# Minibinder variants against Rpo11

The target was DNA-directed RNA polymerase subunit Rpo11 from the Asgard group.

Target sequence: MQINILKQEKGYIKFNIRATDPHTLFNLLREELLKDTEVDFAGYWRDESFYESVVFQVKMKKKTGDPVVSINSALERLEQQSKEFVDLCKAKIE

Starting binder: EGAATYRAGEILLLAALLAIASKGKDVGQSKRLLSALRETVSKMSPEDARDFDEAISNIEKMIAAN

Structure prediction before any mutation:
């Protein structure tokens, strides 16, 4: 996974990311970001310039909002969900 | 189980990359996230773990440059 910041300004970030199987992670990230009441828009599309690459963007409702903070909060929620799932699978193995 | 561990690795990797690549760099946060990523990768199969090697090296280089 490699990142390239395409644009970053008050209340907005746009970045390119190259990842194996990018749709699963970035679809989850988009959905989690849309739950955030401070986020106006979150979306991504395939970057035809590079294989396995997407362009992801986040726009905050207010320019005082920081899209990196919102992305980090969404990622923390997704990471916690993944740990809980792994723990449940370990318990069922017995 | 393997898929959930791999996804956790992808999440931590993206968070670490954003911490060091975005404006207002947070080198300390990137280091903490990289440490968590290395722990998560240690739980993966060798095949899955290899997918993170180059990205971890890149983050380490970016941290060292700051």
């Amino acid at each position: 996974m490699q990142i390239n910041i395409l644009k970053q300004e008050k209340g907005y970030i746009k970045f390119n990311i190259r990842a194996t199987d990018p749709h699963t992670l970035f679809n989850l990230l988009r959905e989690e970001l849309l739950k955030d009441t401070e986020v106006d828009f979150a979306g991504y599309w395939r970057d035809e310039s590079f294989y396995e690459s997407v362009v992801f963007q986040v726009k905050m409702k207010k320019k005082t909002g920081d899209p990196v903070v919102s992305i980090n909060s969404a990622l923390e929620r997704l990471e916690q969900q993944s740990k809980e799932f792994v723990d449940l699978c370990k318990a069922k193995i017995e | 189980e393997g898929a959930a561990t791999y996804r956790a690795g992808e999440i931590l990797l993206l968070a670490a990359l954003l911490a060091i690549a975005s404006k207002g760099k947070d080198v300390g946060q990137s280091k903490r996230l990289l440490s968590a990523l290395r722990e998560t990768v240690s739980k993966m199969s060798p095949e899955d773990a290899r997918d993170f090697d180059e990205a971890i090296s890149n983050i380490e280089k970016m941290i060292a440059a700051n």

All structures and effects described here were computed, and none was confirmed by experiment.

## Leu17Ile

Predicted binding was weaker with Leu17Ile than with the starting design, which remained the baseline. In the binder's first helix, Leu17 had rested against target Met1 and Ile3. The variant could not be placed reliably on the target, so its contacts were unknown. Isoleucine matches leucine in size but branches closer to the backbone, which suggests that shape mattered here.

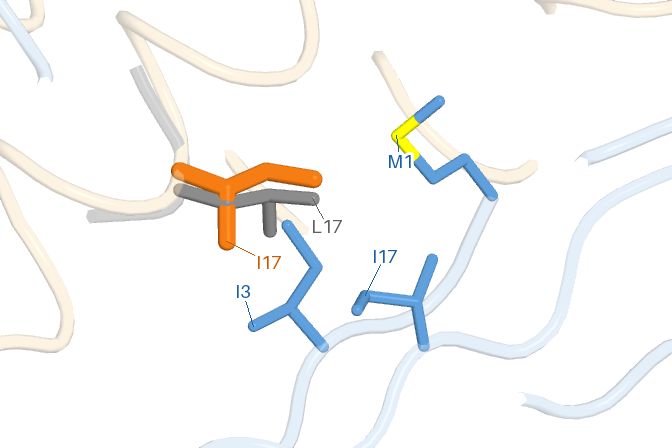
Leu17Ile near target Met1, Ile3 and Ile17, with the old side chain in gray, the new one in orange and target residues in blue. These views use one predicted model apiece and draw its polar contacts as dashes; the text goes by what most predictions agree on, which may be fewer bonds.

## Ser22Tyr

The Ser22Tyr variant ranked far worse than the baseline. The serine, in a binder loop, had only grazed target Ile5, Gln8 and Val68, and with tyrosine there was no dependable model of the complex. The space beside those residues may have been too tight for an aromatic ring.

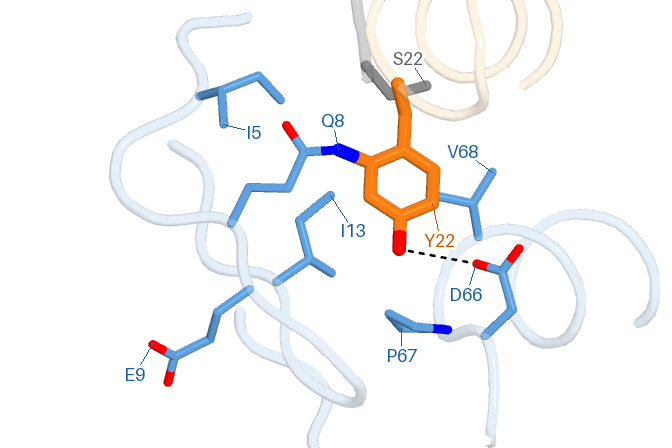
Ser22Tyr with nearby target residues, including Ile5, Gln8, Ile13 and Val68.

## Lys23Tyr

Lys23Tyr was predicted to be harmless, but brought no gain and was not kept. This binder loop position still lay against target Gln8 and hydrogen-bonded to it through its own backbone, while the lysine's bond to the Gln8 backbone disappeared. That side-chain bond therefore seemed dispensable.

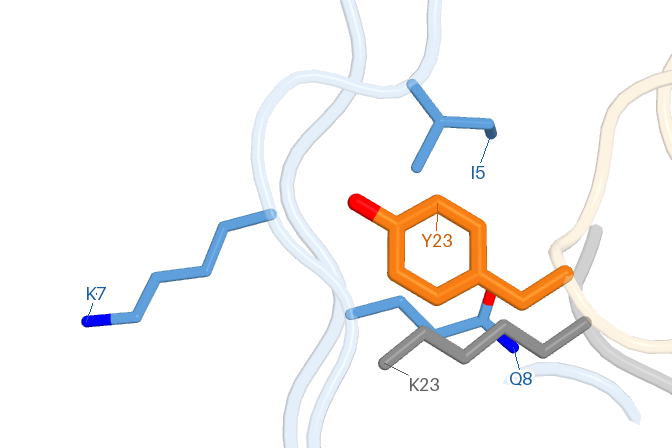
Lys23Tyr beside target Ile5, Lys7 and Gln8.

## Ala8Gly

The predicted effect of Ala8Gly was neutral, and alanine stayed. Neither residue made a consistent contact with the target from this position in the binder's first helix. Glycine generally destabilizes helices, but any such cost was too small to show.

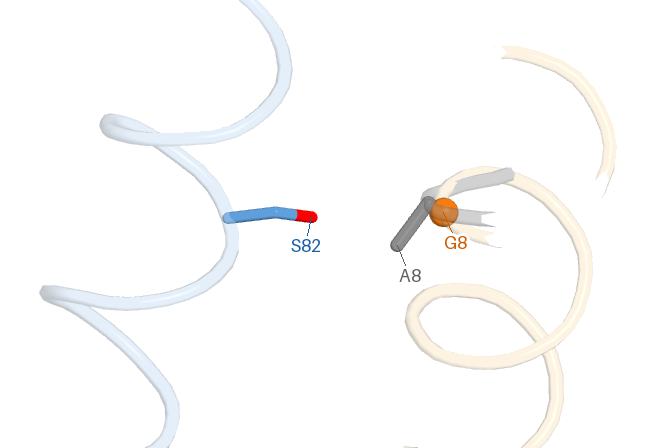
Ala8Gly opposite target Ser82.

## Leu14Tyr

Leu14Tyr was computed to be strongly unfavorable. From the binder's first helix, Leu14 had reached into a hydrophobic cluster of target Ile17, Phe26 and Leu75. The variant gave no trustworthy bound arrangement. A larger, rigid ring carrying a polar hydroxyl probably suited this nonpolar site poorly, though size and polarity could not be separated as causes.

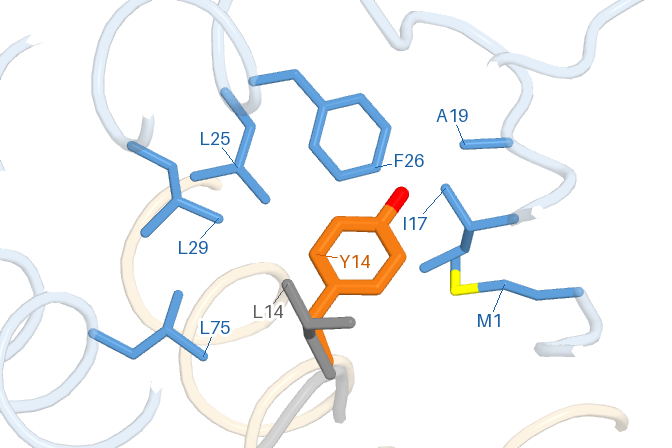
Leu14Tyr among target residues including Met1, Ile17, Phe26 and Leu75.

## Glu10Arg

Glu10Arg ranked level with the baseline and was not adopted. The glutamate, in the binder's first helix, had made only glancing contact with target Met1 and Leu25, whereas arginine hydrogen-bonded to the backbone of target Thr20 and Asp21. Those bonds may have merely repaid the cost of displacing water and ordering a flexible side chain.

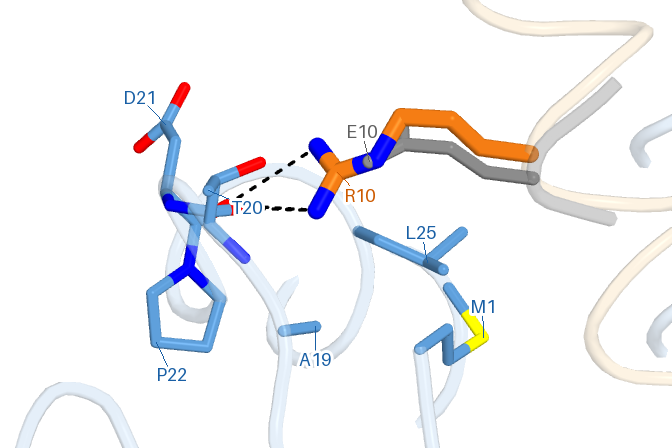
Glu10Arg near target residues including Met1, Thr20, Asp21 and Leu25.

## Ala36Gln

Predicted binding was essentially unchanged by Ala36Gln, so the baseline stood. The position lay in the binder's second helix, where neither alanine nor the longer, polar glutamine engaged the target in any sustained way.

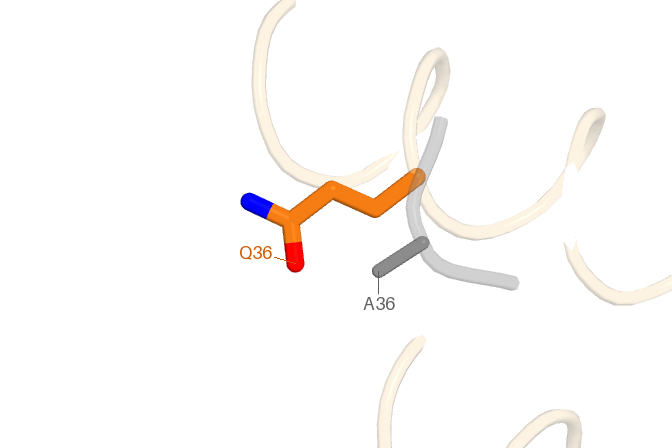
Ala36Gln, with no target residue near enough to be drawn.

## Glu1Ser

Glu1Ser was computed to be favorable and entered the baseline. At the binder's N-terminus, glutamate had brushed target Val86, and serine brushed both Phe85 and Val86. Such faint contacts did not explain the gain, although removing a charged side chain from beside hydrophobic residues might have contributed.

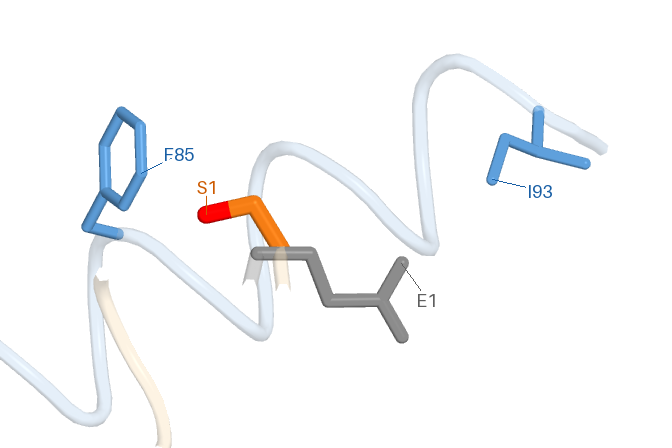
Glu1Ser with target Phe85 and Ile93.

## Leu17Ala

Against the new baseline, the predicted effect of Leu17Ala was negative. Alanine still met target Ile3 but no longer reached Met1. Its neighbors changed too: binder Leu14 gained target Ile3 and lost Phe26, and binder Leu18 lost target Val68. Taken with the isoleucine variant, this suggested that the position needed both the reach and the shape of leucine, which was retained.

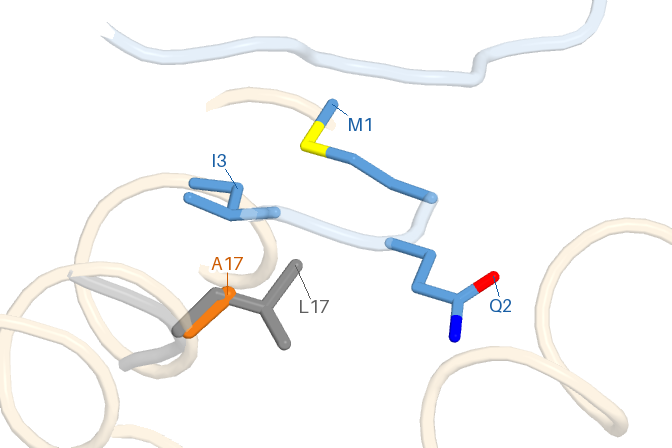
Leu17Ala beside target Met1, Gln2 and Ile3.

## Ala8Ile

Ala8Ile was predicted to be helpful and was carried forward. In the baseline, binder Ala8 had scarcely reached target Ser82. Isoleucine settled against both Ser82 and Lys83 on that target helix, although a hydrogen bond from the backbone of binder Ala4 to Ser82 was lost. A larger nonpolar side chain plausibly bridged a gap that alanine and glycine both left open.

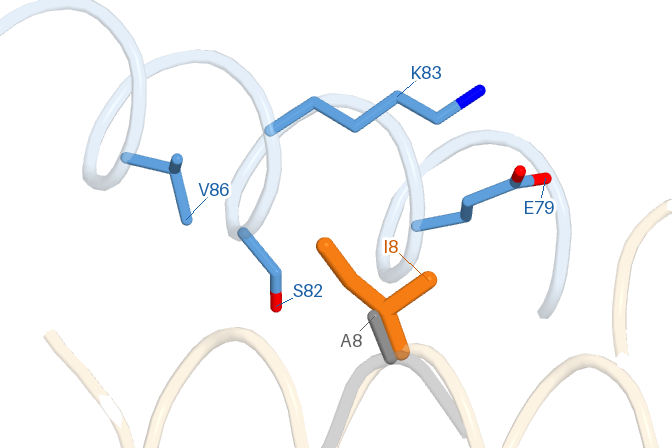
Ala8Ile facing target Glu79, Ser82, Lys83 and Val86.

## Leu18Phe

Leu18Phe ranked worse and was set aside. Leucine at this site in the binder's first helix had contacted target Ile3, Val68 and Ile71. Phenylalanine kept those partners and added target Ile13 and Phe15, while binder Leu12 picked up target Glu79. The added contacts did not account for the decline; the ring may have crowded a pocket that leucine already filled.

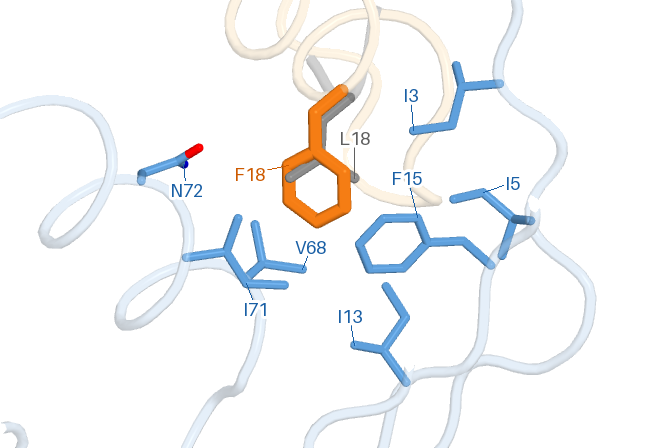
Leu18Phe among target residues including Ile3, Ile13, Phe15, Val68 and Ile71.

## Leu13Phe

With Leu13Phe, predicted binding was much weaker. Either side chain lay against target Met1 from the binder's first helix, but contacts fell away elsewhere: binder Arg7 lost target Leu28, and binder Leu14 lost target Met1 and Phe26. The extra bulk may have kept the helix from seating fully. The baseline was unchanged.

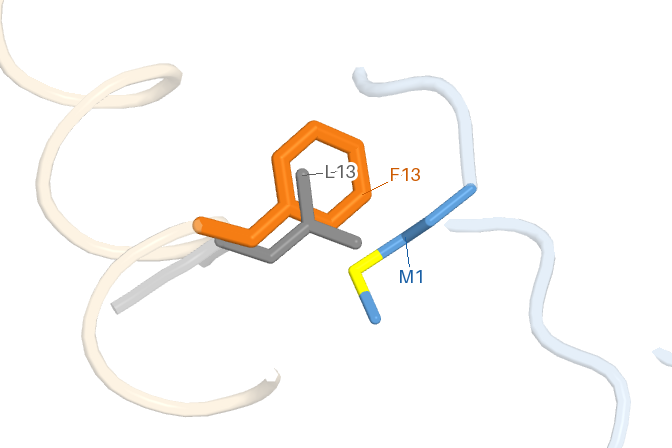
Leu13Phe next to target Met1.

## Ala15Arg

The predicted effect of Ala15Arg was positive, and the variant became the baseline. Alanine, in the binder's first helix, had only skimmed target Leu75. Arginine lay along target Leu75 and Glu76, hydrogen-bonded to Asn72 and formed salt bridges with Glu76 and Glu79. Binder Leu12 also gained contact with target Glu79. Arginine likely suited this mixed surface because its aliphatic stem could cover the leucine while its positive tip met the acidic residues.

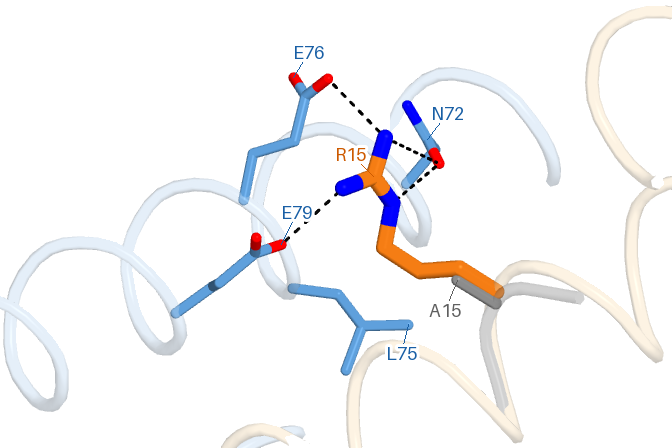
Ala15Arg facing target Asn72, Leu75, Glu76 and Glu79.

## Ser22Thr

Ser22Thr was computed to be neutral and was left out. Threonine sat more firmly than serine against target Ile5, Gln8 and Val68, and binder Arg7 gained target Thr24, but binder Leu18 lost target Val68 and Ile71. These changes may have cancelled out. The loop appeared to have room for an added methyl group, though not for the tyrosine ring tried earlier.

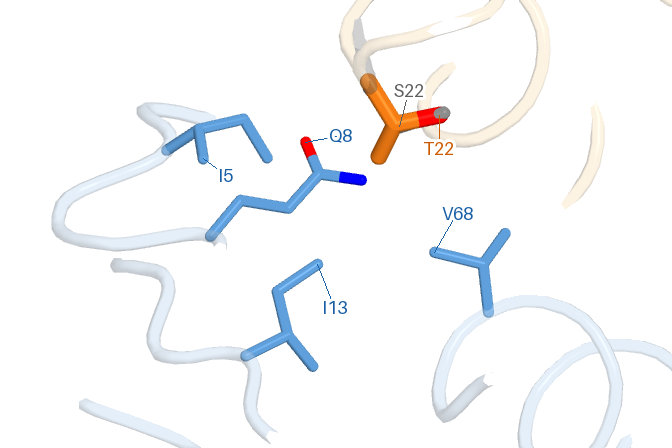
Ser22Thr beside target Ile5, Gln8, Ile13 and Val68.

## Glu54Lys

The Glu54Lys variant ranked about the same as the baseline, and glutamate was retained. From the binder's third helix, either residue made only marginal contact with target Gln2. The sign of the charge seemed to matter little in this background.

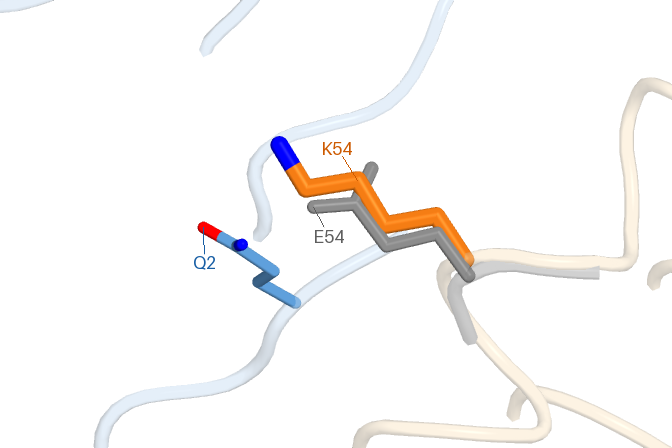
Glu54Lys near target Gln2.

## Gln29Ala

Gln29Ala was predicted to make no appreciable difference and was not carried forward. Neither residue held a contact with the target from this site in the binder's second helix, so shortening the side chain presumably removed nothing the interface used.

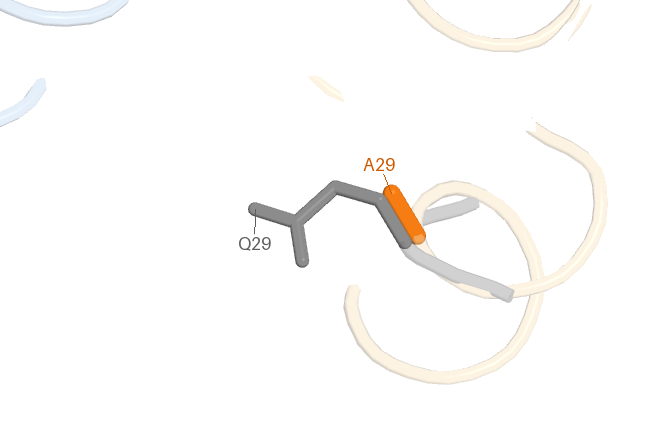
Gln29Ala, with no target residue within drawing distance.

## Leu13Ala

Predicted binding was stronger with Leu13Ala, and the mutation was kept. Alanine preserved the contact with target Met1, and the binder's third helix now joined in: Ala55 rested against Met1, while Glu54 and Asn58 hydrogen-bonded to its backbone. The smaller side chain probably made room for the target's N-terminus to settle against both helices, a reading that also fitted the large penalty for phenylalanine.

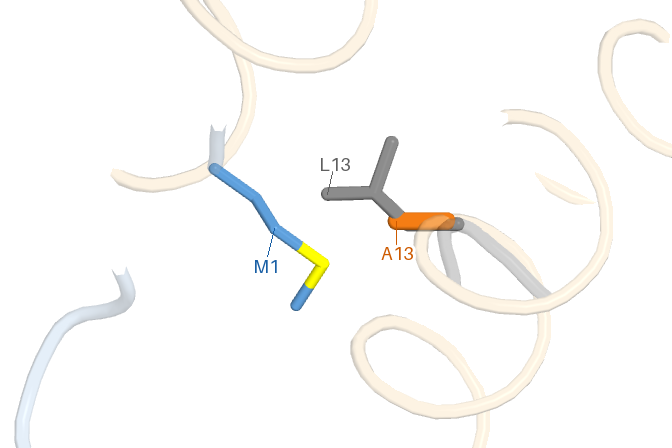
Leu13Ala next to target Met1.

## Glu1Ser+Ala8Ile+Leu13Ala+Ala15Arg

The best design combined these four mutations. It ranked far better than the start, and its interface was predicted with confidence.

Final binder: SGAATYRIGEILALRALLAIASKGKDVGQSKRLLSALRETVSKMSPEDARDFDEAISNIEKMIAAN

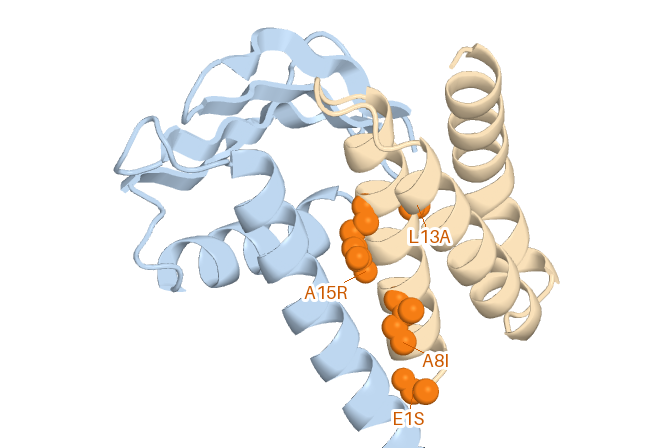
The whole final complex, with the target in pale blue, the binder in pale orange and the side chains that differ from the start as orange spheres.

## What the predictions favor against Rpo11

The predictions favored a binder helix with an aliphatic face laid across the target's strands and helices. Binder Ile11 met target Leu75, Leu78 and Glu79; binder Leu14 met target Met1, Ile17, Phe26 and Leu75; binder Leu17 covered target Met1 and Ile3; and binder Leu18 met target Ile3, Val68 and Ile71. Leucine outranked every alternative tried at positions 14, 17 and 18. Binder Ala4, Arg7, Ile11, Leu12 and Ala21 all made contacts but were never varied, so their preferences remained open.

Around that core, the preferred binder had a larger nonpolar side chain at position 8, toward target Ser82 and Lys83, and a long, positive one at position 15, toward target Glu76 and Glu79. Position 13 did best when small, apparently letting the third helix reach target Met1. Serine outranked glutamate at binder position 1 for unclear reasons. In the binder loop, position 22 accepted serine or threonine, and position 23 kept its backbone bond to target Gln8 with either side chain tested.

The predictions argued against the aromatic residues tried at binder positions 13, 14, 18 and 22, and against shortening Leu17 or moving its branch point. The mutations at binder positions 10, 29, 36 and 54 made little difference. Extra contacts alone were an unreliable guide: the computed ranking seemed to favor side chains that fitted the available space and left the leucine core seated.